# A nanobody against a cyanobacterial acyl carrier protein

The target is acyl carrier protein from Cyanophyceae: MAKENIQVGANASDTESTSKTPTEVQQWLKNYVAELMEVAPETIDIGIPFDRYGLDSSAAIGLTGDLEDWLGIELDPTLLYDYPTIKALTQYLTTTVIAK

The starting nanobody, numbered sequentially along its chain: QVQLQESGGGLVQAGGSLRLSCAASGGISGFRGLAWFRQAPGKAREFAAGIRVITGYTDYEDSVKGRFTISRDNAKNTMYLQMNSLKPEDTAVYYCAATSNYGARHLDREEDYEYWGKGTQVTVSS

Backbone model:
């Protein structure tokens, strides 16, 4: 039998498709900002505010929309005002929104 | 000033494949979304495929899902549409489009696209 057979089918609870870990969320956000800034994700500091990376209000709205698609949940388009760093946003999402 | 230029259209037999290209003179990295729309004879222009530039998230009209693949190459400032298993009903003028409207939540809304190519004809013979 395949050692990695967990053939497909989520071997987690039936909420696996909406369950993201803090590490996954943080990495997604780093990759997003890095792509926007055209730099390597490893250079992104999770404590620096999004607007210091040049992410204006239009781009912030786009980020929340893309994040909604990835997480499969609705998010406030102005979320980055309340959680202006990757660190803060990750903590909010994983402890308040995703963890339910 | 952004200009979009399609290429790769033509005549192909049913079951065949075709790859469309859309070159953006000002680059594609600053856009929110890129899409292909198509207009068949006697019909309104309709969404075929779209891609979000930052994440690579894609969306497709149901009738082309599984047969068409949208992609982009940021280094070449070009978007592509790979069309496989073509059918006569895919015959249309195909337009590439781009938007910088970050408030656009869906890829398939024609009114959100600010920049349009002139179109390229795809004809699929039975």
């Amino acid at each position: 039998m395949a050692k990695e057979n967990i053939q497909v089918g989520a071997n987690a609870s039936d909420t696996e498709s909406t369950s993201k870990t803090p590490t996954e969320v943080q990495q997604w956000l780093k990759n997003y900002v890095a792509e926007l800034m055209e730099v390597a994700p490893e250079t992104i500091d999770i404590g620096i505010p999004f607007d210091r990376y040049g992410l204006d209000s239009s781009a912030a709205i786009g980020l929340t929309g893309d994040l909604e698609d990835w997480l499969g949940i609705e998010l406030d388009p102005t979320l980055l005002y309340d959680y202006p760093t990757i660190k803060a946003l990750t903590q909010y999402l994983t402890t308040t929104v995703i963890a339910k | 000033q952004v200009q979009l230029q399609e290429s790769g259209g033509g005549l192909v037999q049913a079951g065949g494949s075709l790859r469309l290209s859309c070159a953006a003179s000002g680059g594609i990295s600053g856009f929110r979304g890129l899409a292909w729309f198509r207009q068949a004879p006697g019909k309104a222009r309709e969404f075929a495929a779209g891609i979000r530039v930052i994440t690579g998230y894609t969306d497709y009209e149901d009738s082309v899902k599984g047969r068409f693949t949208i992609s982009r190459d940021n280094a070449k400032n070009t978007m592509y549409l790979q069309m496989n298993s073509l059918k006569p009903e895919d015959t249309a003028v195909y337009y590439c489009a781009a938007t910088s409207n970050y408030g656009a939540r869906h890829l398939d809304r024609e009114e959100d696209y600010e920049y349009w190519g002139k179109g390229t004809q795809v004809t699929v013979s039975s």

All structures and binding effects here are model predictions, and experiments might show otherwise.

## CDR1, CDR3 and their neighbours

Q: In the binder, Arg32 forms a salt bridge with target Asp66, Gly103 grazes target Ile61, and Ala104 has no steady contact. What does Arg32Tyr/Gly103Tyr/Ala104Ser do?

A: The candidate is predicted to bind more weakly, with no reliable pose. Losing the charge pair is a plausible cause, though the three substitutions cannot be separated.

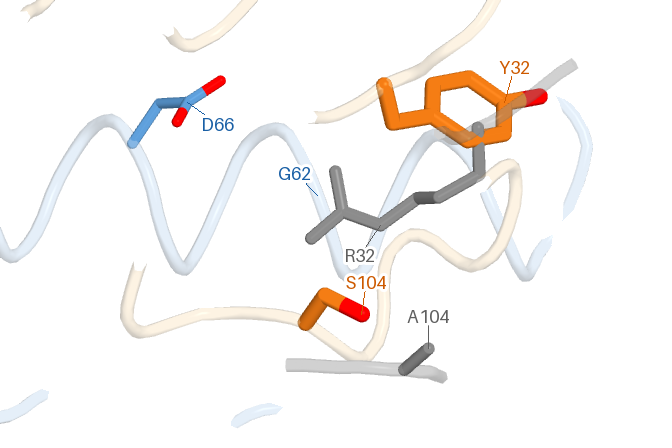
Arg32Tyr and Ala104Ser near target Gly62 and Asp66, with old side chains gray, new ones orange and target residues blue. The close-ups each come from a single predicted structure, whose polar contacts are dashed; a bond that most other predictions lack is treated as absent in the text.

Q: Binder Arg105 rests against target Glu68 and forms a salt bridge with it. How does Arg105Ser fare?

A: Predicted affinity is lower, and the binder's placement is uncertain. Serine is short and neutral, so it probably cannot replace arginine's reach and charge.

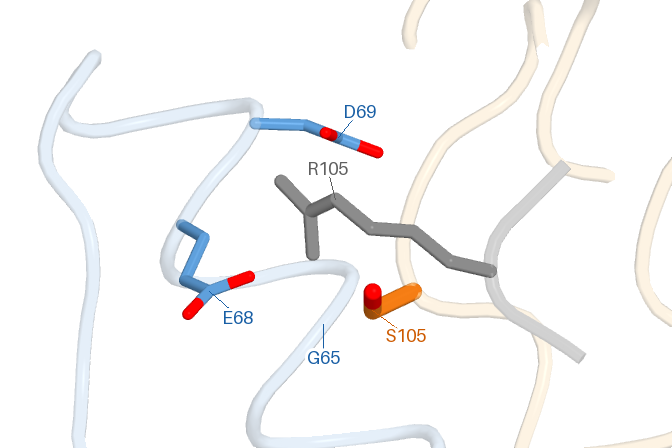
Arg105Ser with target Gly65, Glu68 and Asp69.

Q: Binder Tyr57 brushes target Asp69, Tyr102 lies on target Ser58, Ala59 and Gly62, and Gly103 grazes target Ile61. What follows from Tyr57Phe/Tyr102Val/Gly103Arg?

A: This candidate outperforms in silico and becomes the working design. In a shifted pose, Phe57 packs against target Asp69, Val102 against Ile61 and Gly62, and Arg103 against Ile61. Compact valine may let CDR3 settle onto the helix, but this comparison credits only the set.

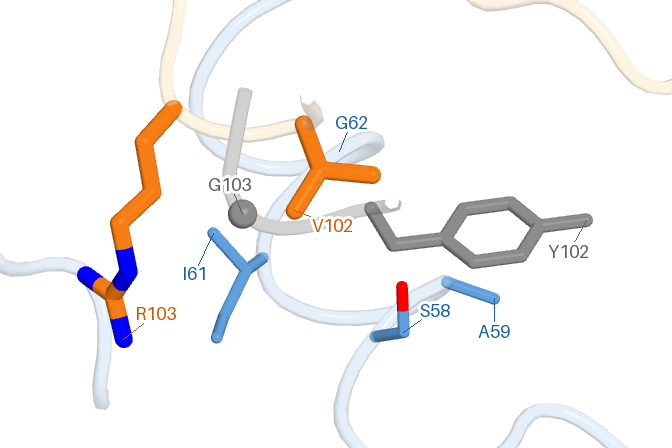
Tyr102Val and Gly103Arg with target Ser58, Ala59, Ile61 and Gly62.

Q: Binder Arg32 and Arg105 pair with target Asp66 and Glu68, while Val102 covers target Ile61 and Gly62. What about Arg32Gly/Val102Ile/Arg105His?

A: Predicted affinity is far lower, and no dependable pose emerges. Glycine and mostly neutral histidine would give up two salt bridges, which may outweigh anything isoleucine does.

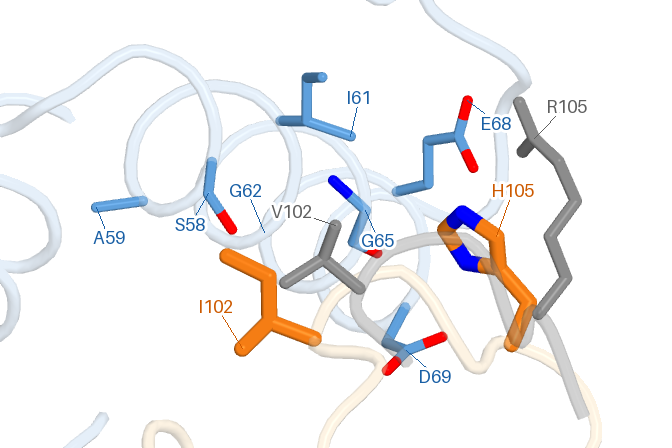
Val102Ile and Arg105His overlaid on the earlier pose, near target Ile61, Gly62 and Glu68.

Q: What happens with Arg32Ser alone, at the binder residue that bridges to target Asp66?

A: The candidate is predicted to bind much more weakly and cannot be placed with confidence. This isolates position 32, suggesting that its long, positive side chain anchors the binder to the acidic surface.

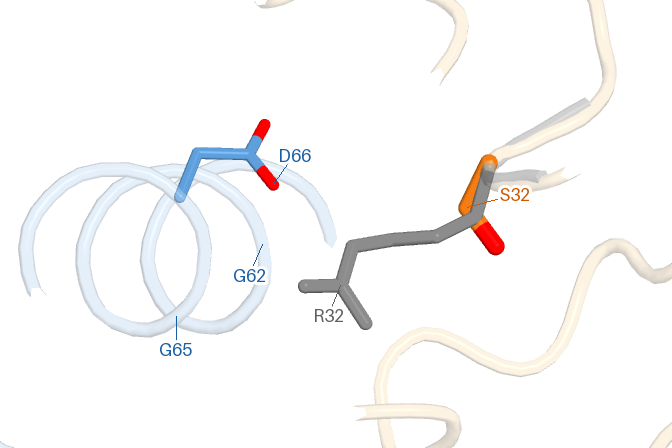
Arg32Ser overlaid on the earlier pose, near target Gly62, Gly65 and Asp66.

## CDR2 and the flank of CDR3

Q: Binder Thr55 sits against target Ile6, Tyr32 and Asp66. What is the effect of Thr55Ser?

A: Predicted affinity is higher, so Ser55 joins the working design. The pose shifts, keeping the contacts with target Tyr32 and Asp66 but dropping Ile6. Shedding a methyl group while retaining the hydroxyl may ease a tight fit.

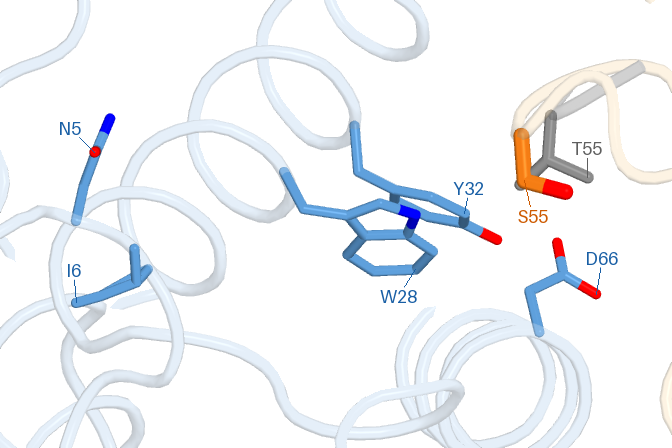
Thr55Ser with target Ile6, Trp28, Tyr32 and Asp66.

Q: Binder Leu107 has no lasting contact with the target. Does Leu107Phe change anything?

A: Predicted affinity is about the same, and the working design keeps leucine. The pose moves and Phe107 just reaches target Asp69, but a glancing contact between a ring and a carboxylate probably offers little.

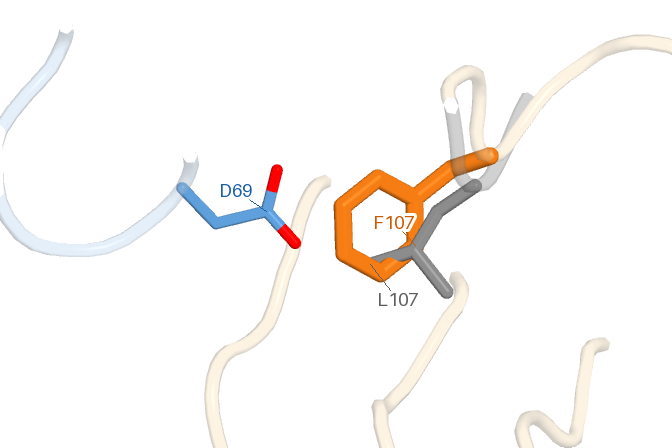
Leu107Phe with target Asp69.

Q: Binder His106 also lacks a steady partner on the target. How does His106Asn compare?

A: It underperforms in silico. Asn106 makes no steady contact either, so the contacts do not explain the loss.

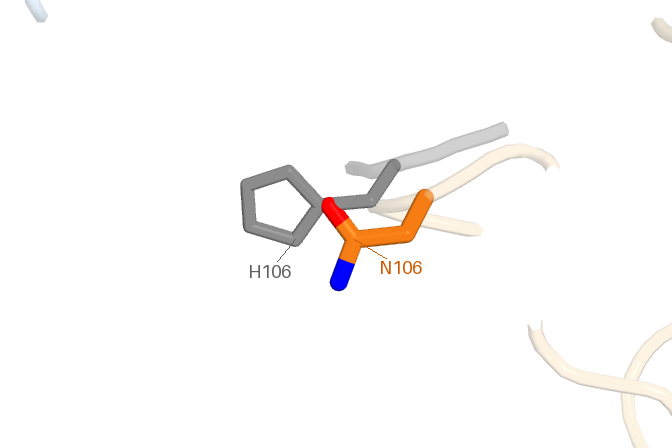
His106Asn, with no target residue close enough to draw.

Q: Binder Arg103 leans on target Ile61. What does Arg103Asp do?

A: The candidate is predicted to bind far more weakly, without a trustworthy pose. Aspartate lacks the long aliphatic stem that can cover isoleucine, and its negative charge is probably unwelcome near an acidic helix.

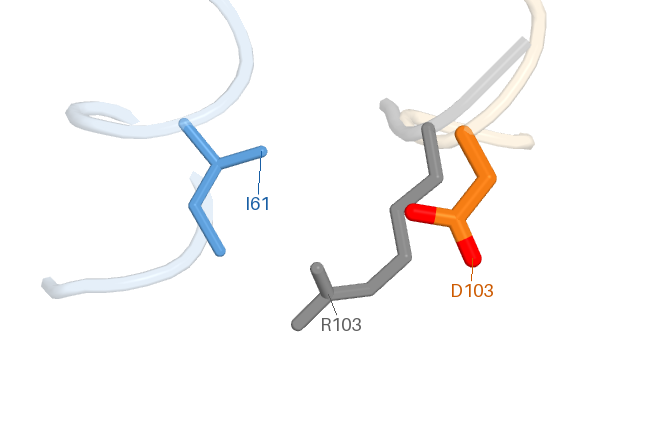
Arg103Asp overlaid on the earlier pose, near target Ile61.

Q: Binder Arg105 holds its salt bridge with target Glu68. How does Arg105Pro fare?

A: Predicted affinity is lower. The binder adopts a different pose, with Pro105 against target Leu55 and Ala60. As with serine, the charge pair is lost, and the new nonpolar contacts apparently fail to compensate.

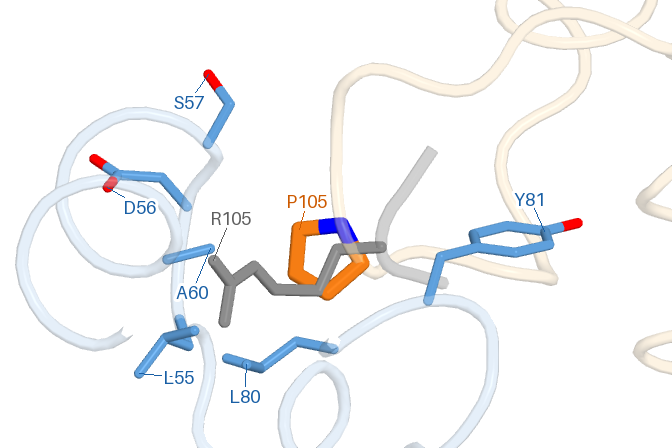
Arg105Pro with the earlier binder overlaid on the new pose, near target Leu55 and Ala60.

## The loops around target Asp66

Q: Binder Arg52 lies against target Asp66 and forms salt bridges with both it and Asp69. What comes of Arg52Ser?

A: Predicted affinity falls steeply, and no convincing pose remains. Arginine's guanidinium group can engage two carboxylates at once, a role serine is unlikely to fill.

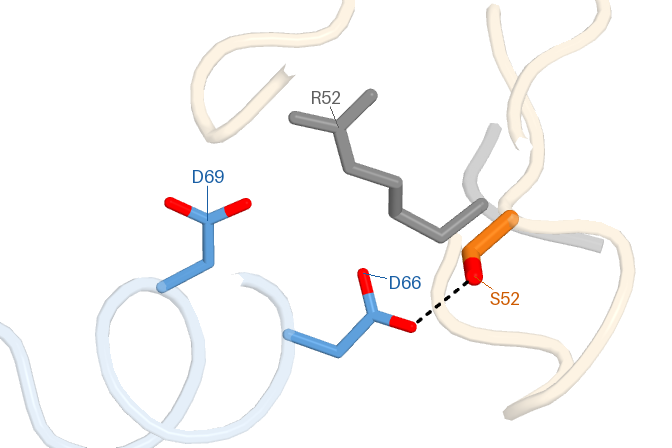
Arg52Ser with target Asp66 and Asp69.

Q: Binder Gly33, next to Arg32, has no steady target contact. What does Gly33Ser do?

A: The candidate is predicted to bind more tightly and becomes the working design. The pose shifts, yet Ser33 gains no steady contact. Serine might restrain the loop's backbone, but the contacts leave the gain unexplained.

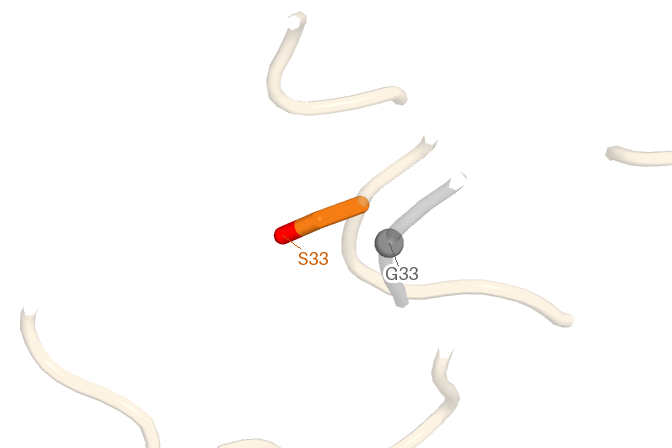
Gly33Ser, with no target residue close enough to draw.

Q: Binder Ser55 touches target Tyr32 and Asp66, Phe57 touches target Asp69, and Arg103 touches target Ile61. How does Ser55Arg/Phe57Ile/Arg103Leu perform?

A: It underperforms badly in silico, with an unresolved pose. Arginine may crowd a site where serine beats threonine, although either of the other substitutions could contribute.

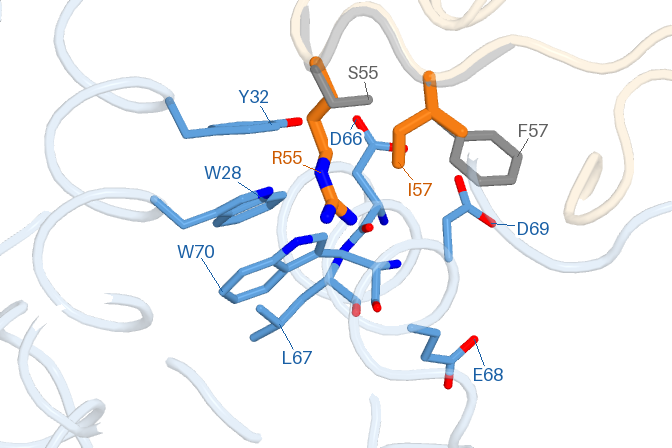
Ser55Arg and Phe57Ile overlaid on the earlier pose, near target Tyr32, Asp66 and Asp69.

Q: Binder Ile54 nestles against target Tyr32, Glu35 and Leu36, while Asp59 and Asp108 have no steady partners. What about Ile54Arg/Asp59Pro/Asp108Ser?

A: Predicted affinity is much lower, and the pose is uncertain. Arginine would bring a charge into a largely hydrophobic contact, and proline could distort the binder's backbone. Neither effect is isolated.

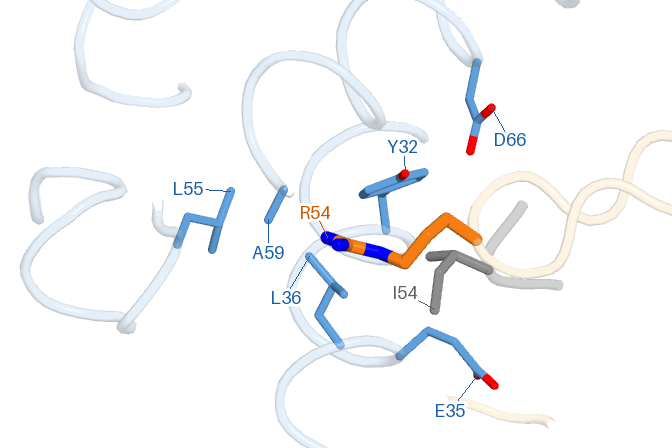
Ile54Arg overlaid on the earlier pose, near target Tyr32, Glu35 and Leu36.

Q: Binder Arg32 pairs with target Asp66, whereas Asp59 and Asp108 make no steady contact. What results from Arg32Asp/Asp59Ile/Asp108Val?

A: The candidate is predicted to bind far more weakly, and no credible pose is found. Asp32 would face a like charge on target Asp66. Since replacing Arg32 alone is already costly, this says little about the other two positions.

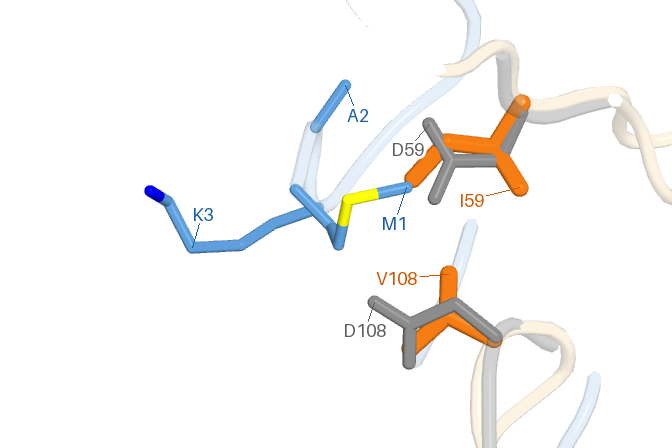
Asp59Ile and Asp108Val overlaid on the earlier pose, near target Met1, Ala2 and Lys3.

## CDR3 at target Ile61 and Gly62

Q: Binder Val102 fits against target Ile61 and Gly62. What happens when Val102Tyr restores the starting residue?

A: Predicted affinity drops sharply. Tyr102 rests on target Ser58 and Gly62 and no longer packs against Ile61. This single substitution shows that the model prefers valine in the working design, probably because a small branched side chain suits the shallow surface over glycine.

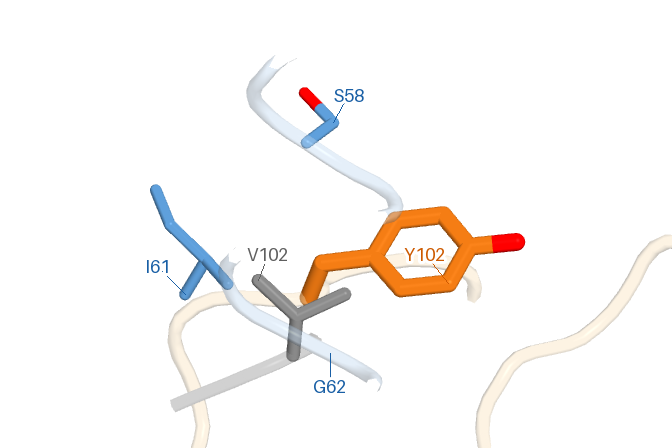
Val102Tyr with target Ser58, Ile61 and Gly62.

Q: Binder Ser55 contacts target Tyr32 and Asp66, Thr58 has no steady contact, and Val102 contacts target Ile61 and Gly62. How does Ser55Pro/Thr58Asn/Val102Leu fare?

A: It underperforms by a wide margin in silico and lacks a reliable pose. Proline may bend CDR2 and leucine may be too long for valine's spot, but the blame cannot be assigned.

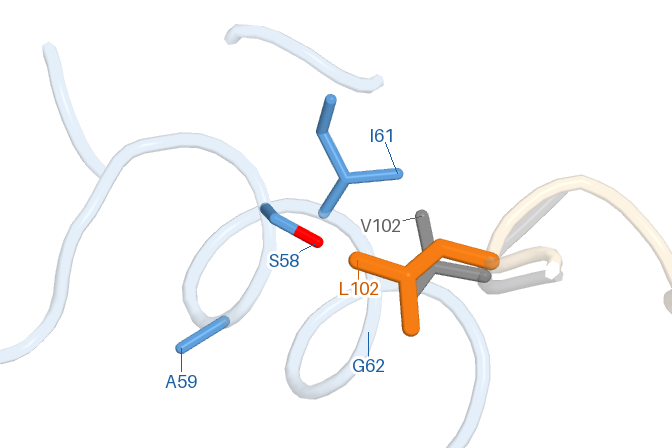
Val102Leu overlaid on the earlier pose, near target Ser58, Ile61 and Gly62.

Q: Binder Thr58 has no steady partner, Val102 covers target Ile61 and Gly62, and Arg105 pairs with target Glu68. What does Thr58Asn/Val102Ile/Arg105Lys do?

A: The candidate is predicted to bind much more weakly. The pose shifts, with Ile102 on target Ser58 and Ile61, Lys105 only skimming target Glu68 and Asp69, and Asn58 still without a partner. Binder Arg103 also loses its contact with target Ile61. Together, these conservative substitutions seem to unseat CDR3 despite preserving its charge.

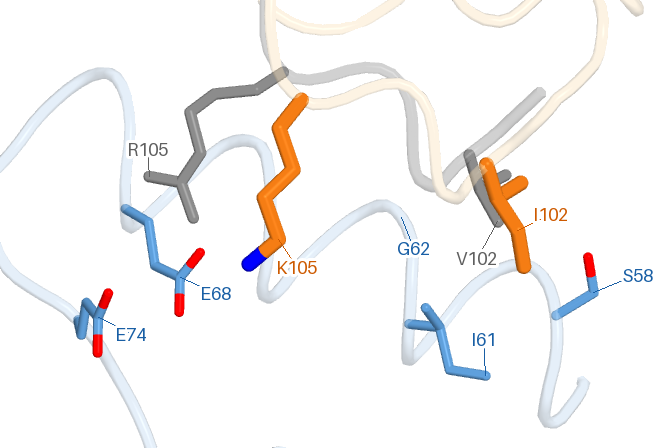
Val102Ile and Arg105Lys with target Ser58, Ile61, Gly62, Glu68 and Glu74.

## What this target wants

The best design carries Gly33Ser/Thr55Ser/Tyr57Phe/Tyr102Val/Gly103Arg. It far outperforms the start in silico, and its interface is modelled with confidence.

Its sequence is: QVQLQESGGGLVQAGGSLRLSCAASGGISGFRSLAWFRQAPGKAREFAAGIRVISGFTDYEDSVKGRFTISRDNAKNTMYLQMNSLKPEDTAVYYCAATSNVRARHLDREEDYEYWGKGTQVTVSS

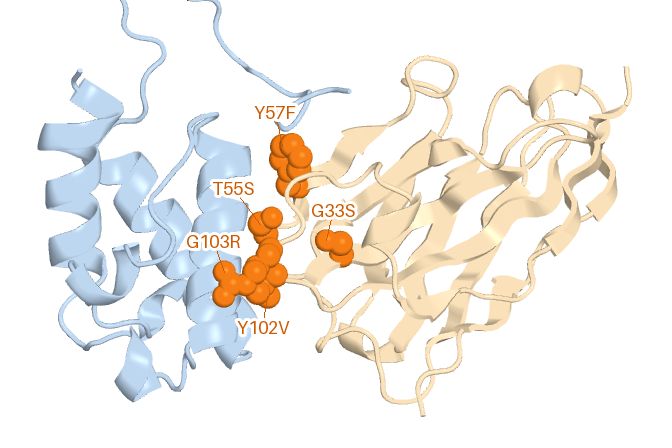
The final complex, with the target pale blue, the binder pale orange and side chains that differ from the start as orange spheres.

The predictions favor three binder arginines along the target's acidic helix: Arg32 at Asp66, Arg52 at Asp66 and Asp69, and Arg105 at Glu68. Replacing any one with serine lowers predicted affinity.

Around these anchors, they favor small side chains at two binder positions: Ser55 against target Tyr32 and Asp66, and Val102 against target Ile61 and Gly62. Binder Arg103 adds a long side chain over target Ile61. Binder Ile54 on target Tyr32, Glu35 and Leu36, Phe57 on target Asp69, and a hydrogen bond from framework Asn74 to target Glu35 complete the interface, though none is tested alone. Binder Ser33 and His106 are preferred without steady contacts.

The predictions argue against removing the anchoring arginines, placing an acidic residue at binder position 103, or adding bulk at positions 55 and 102.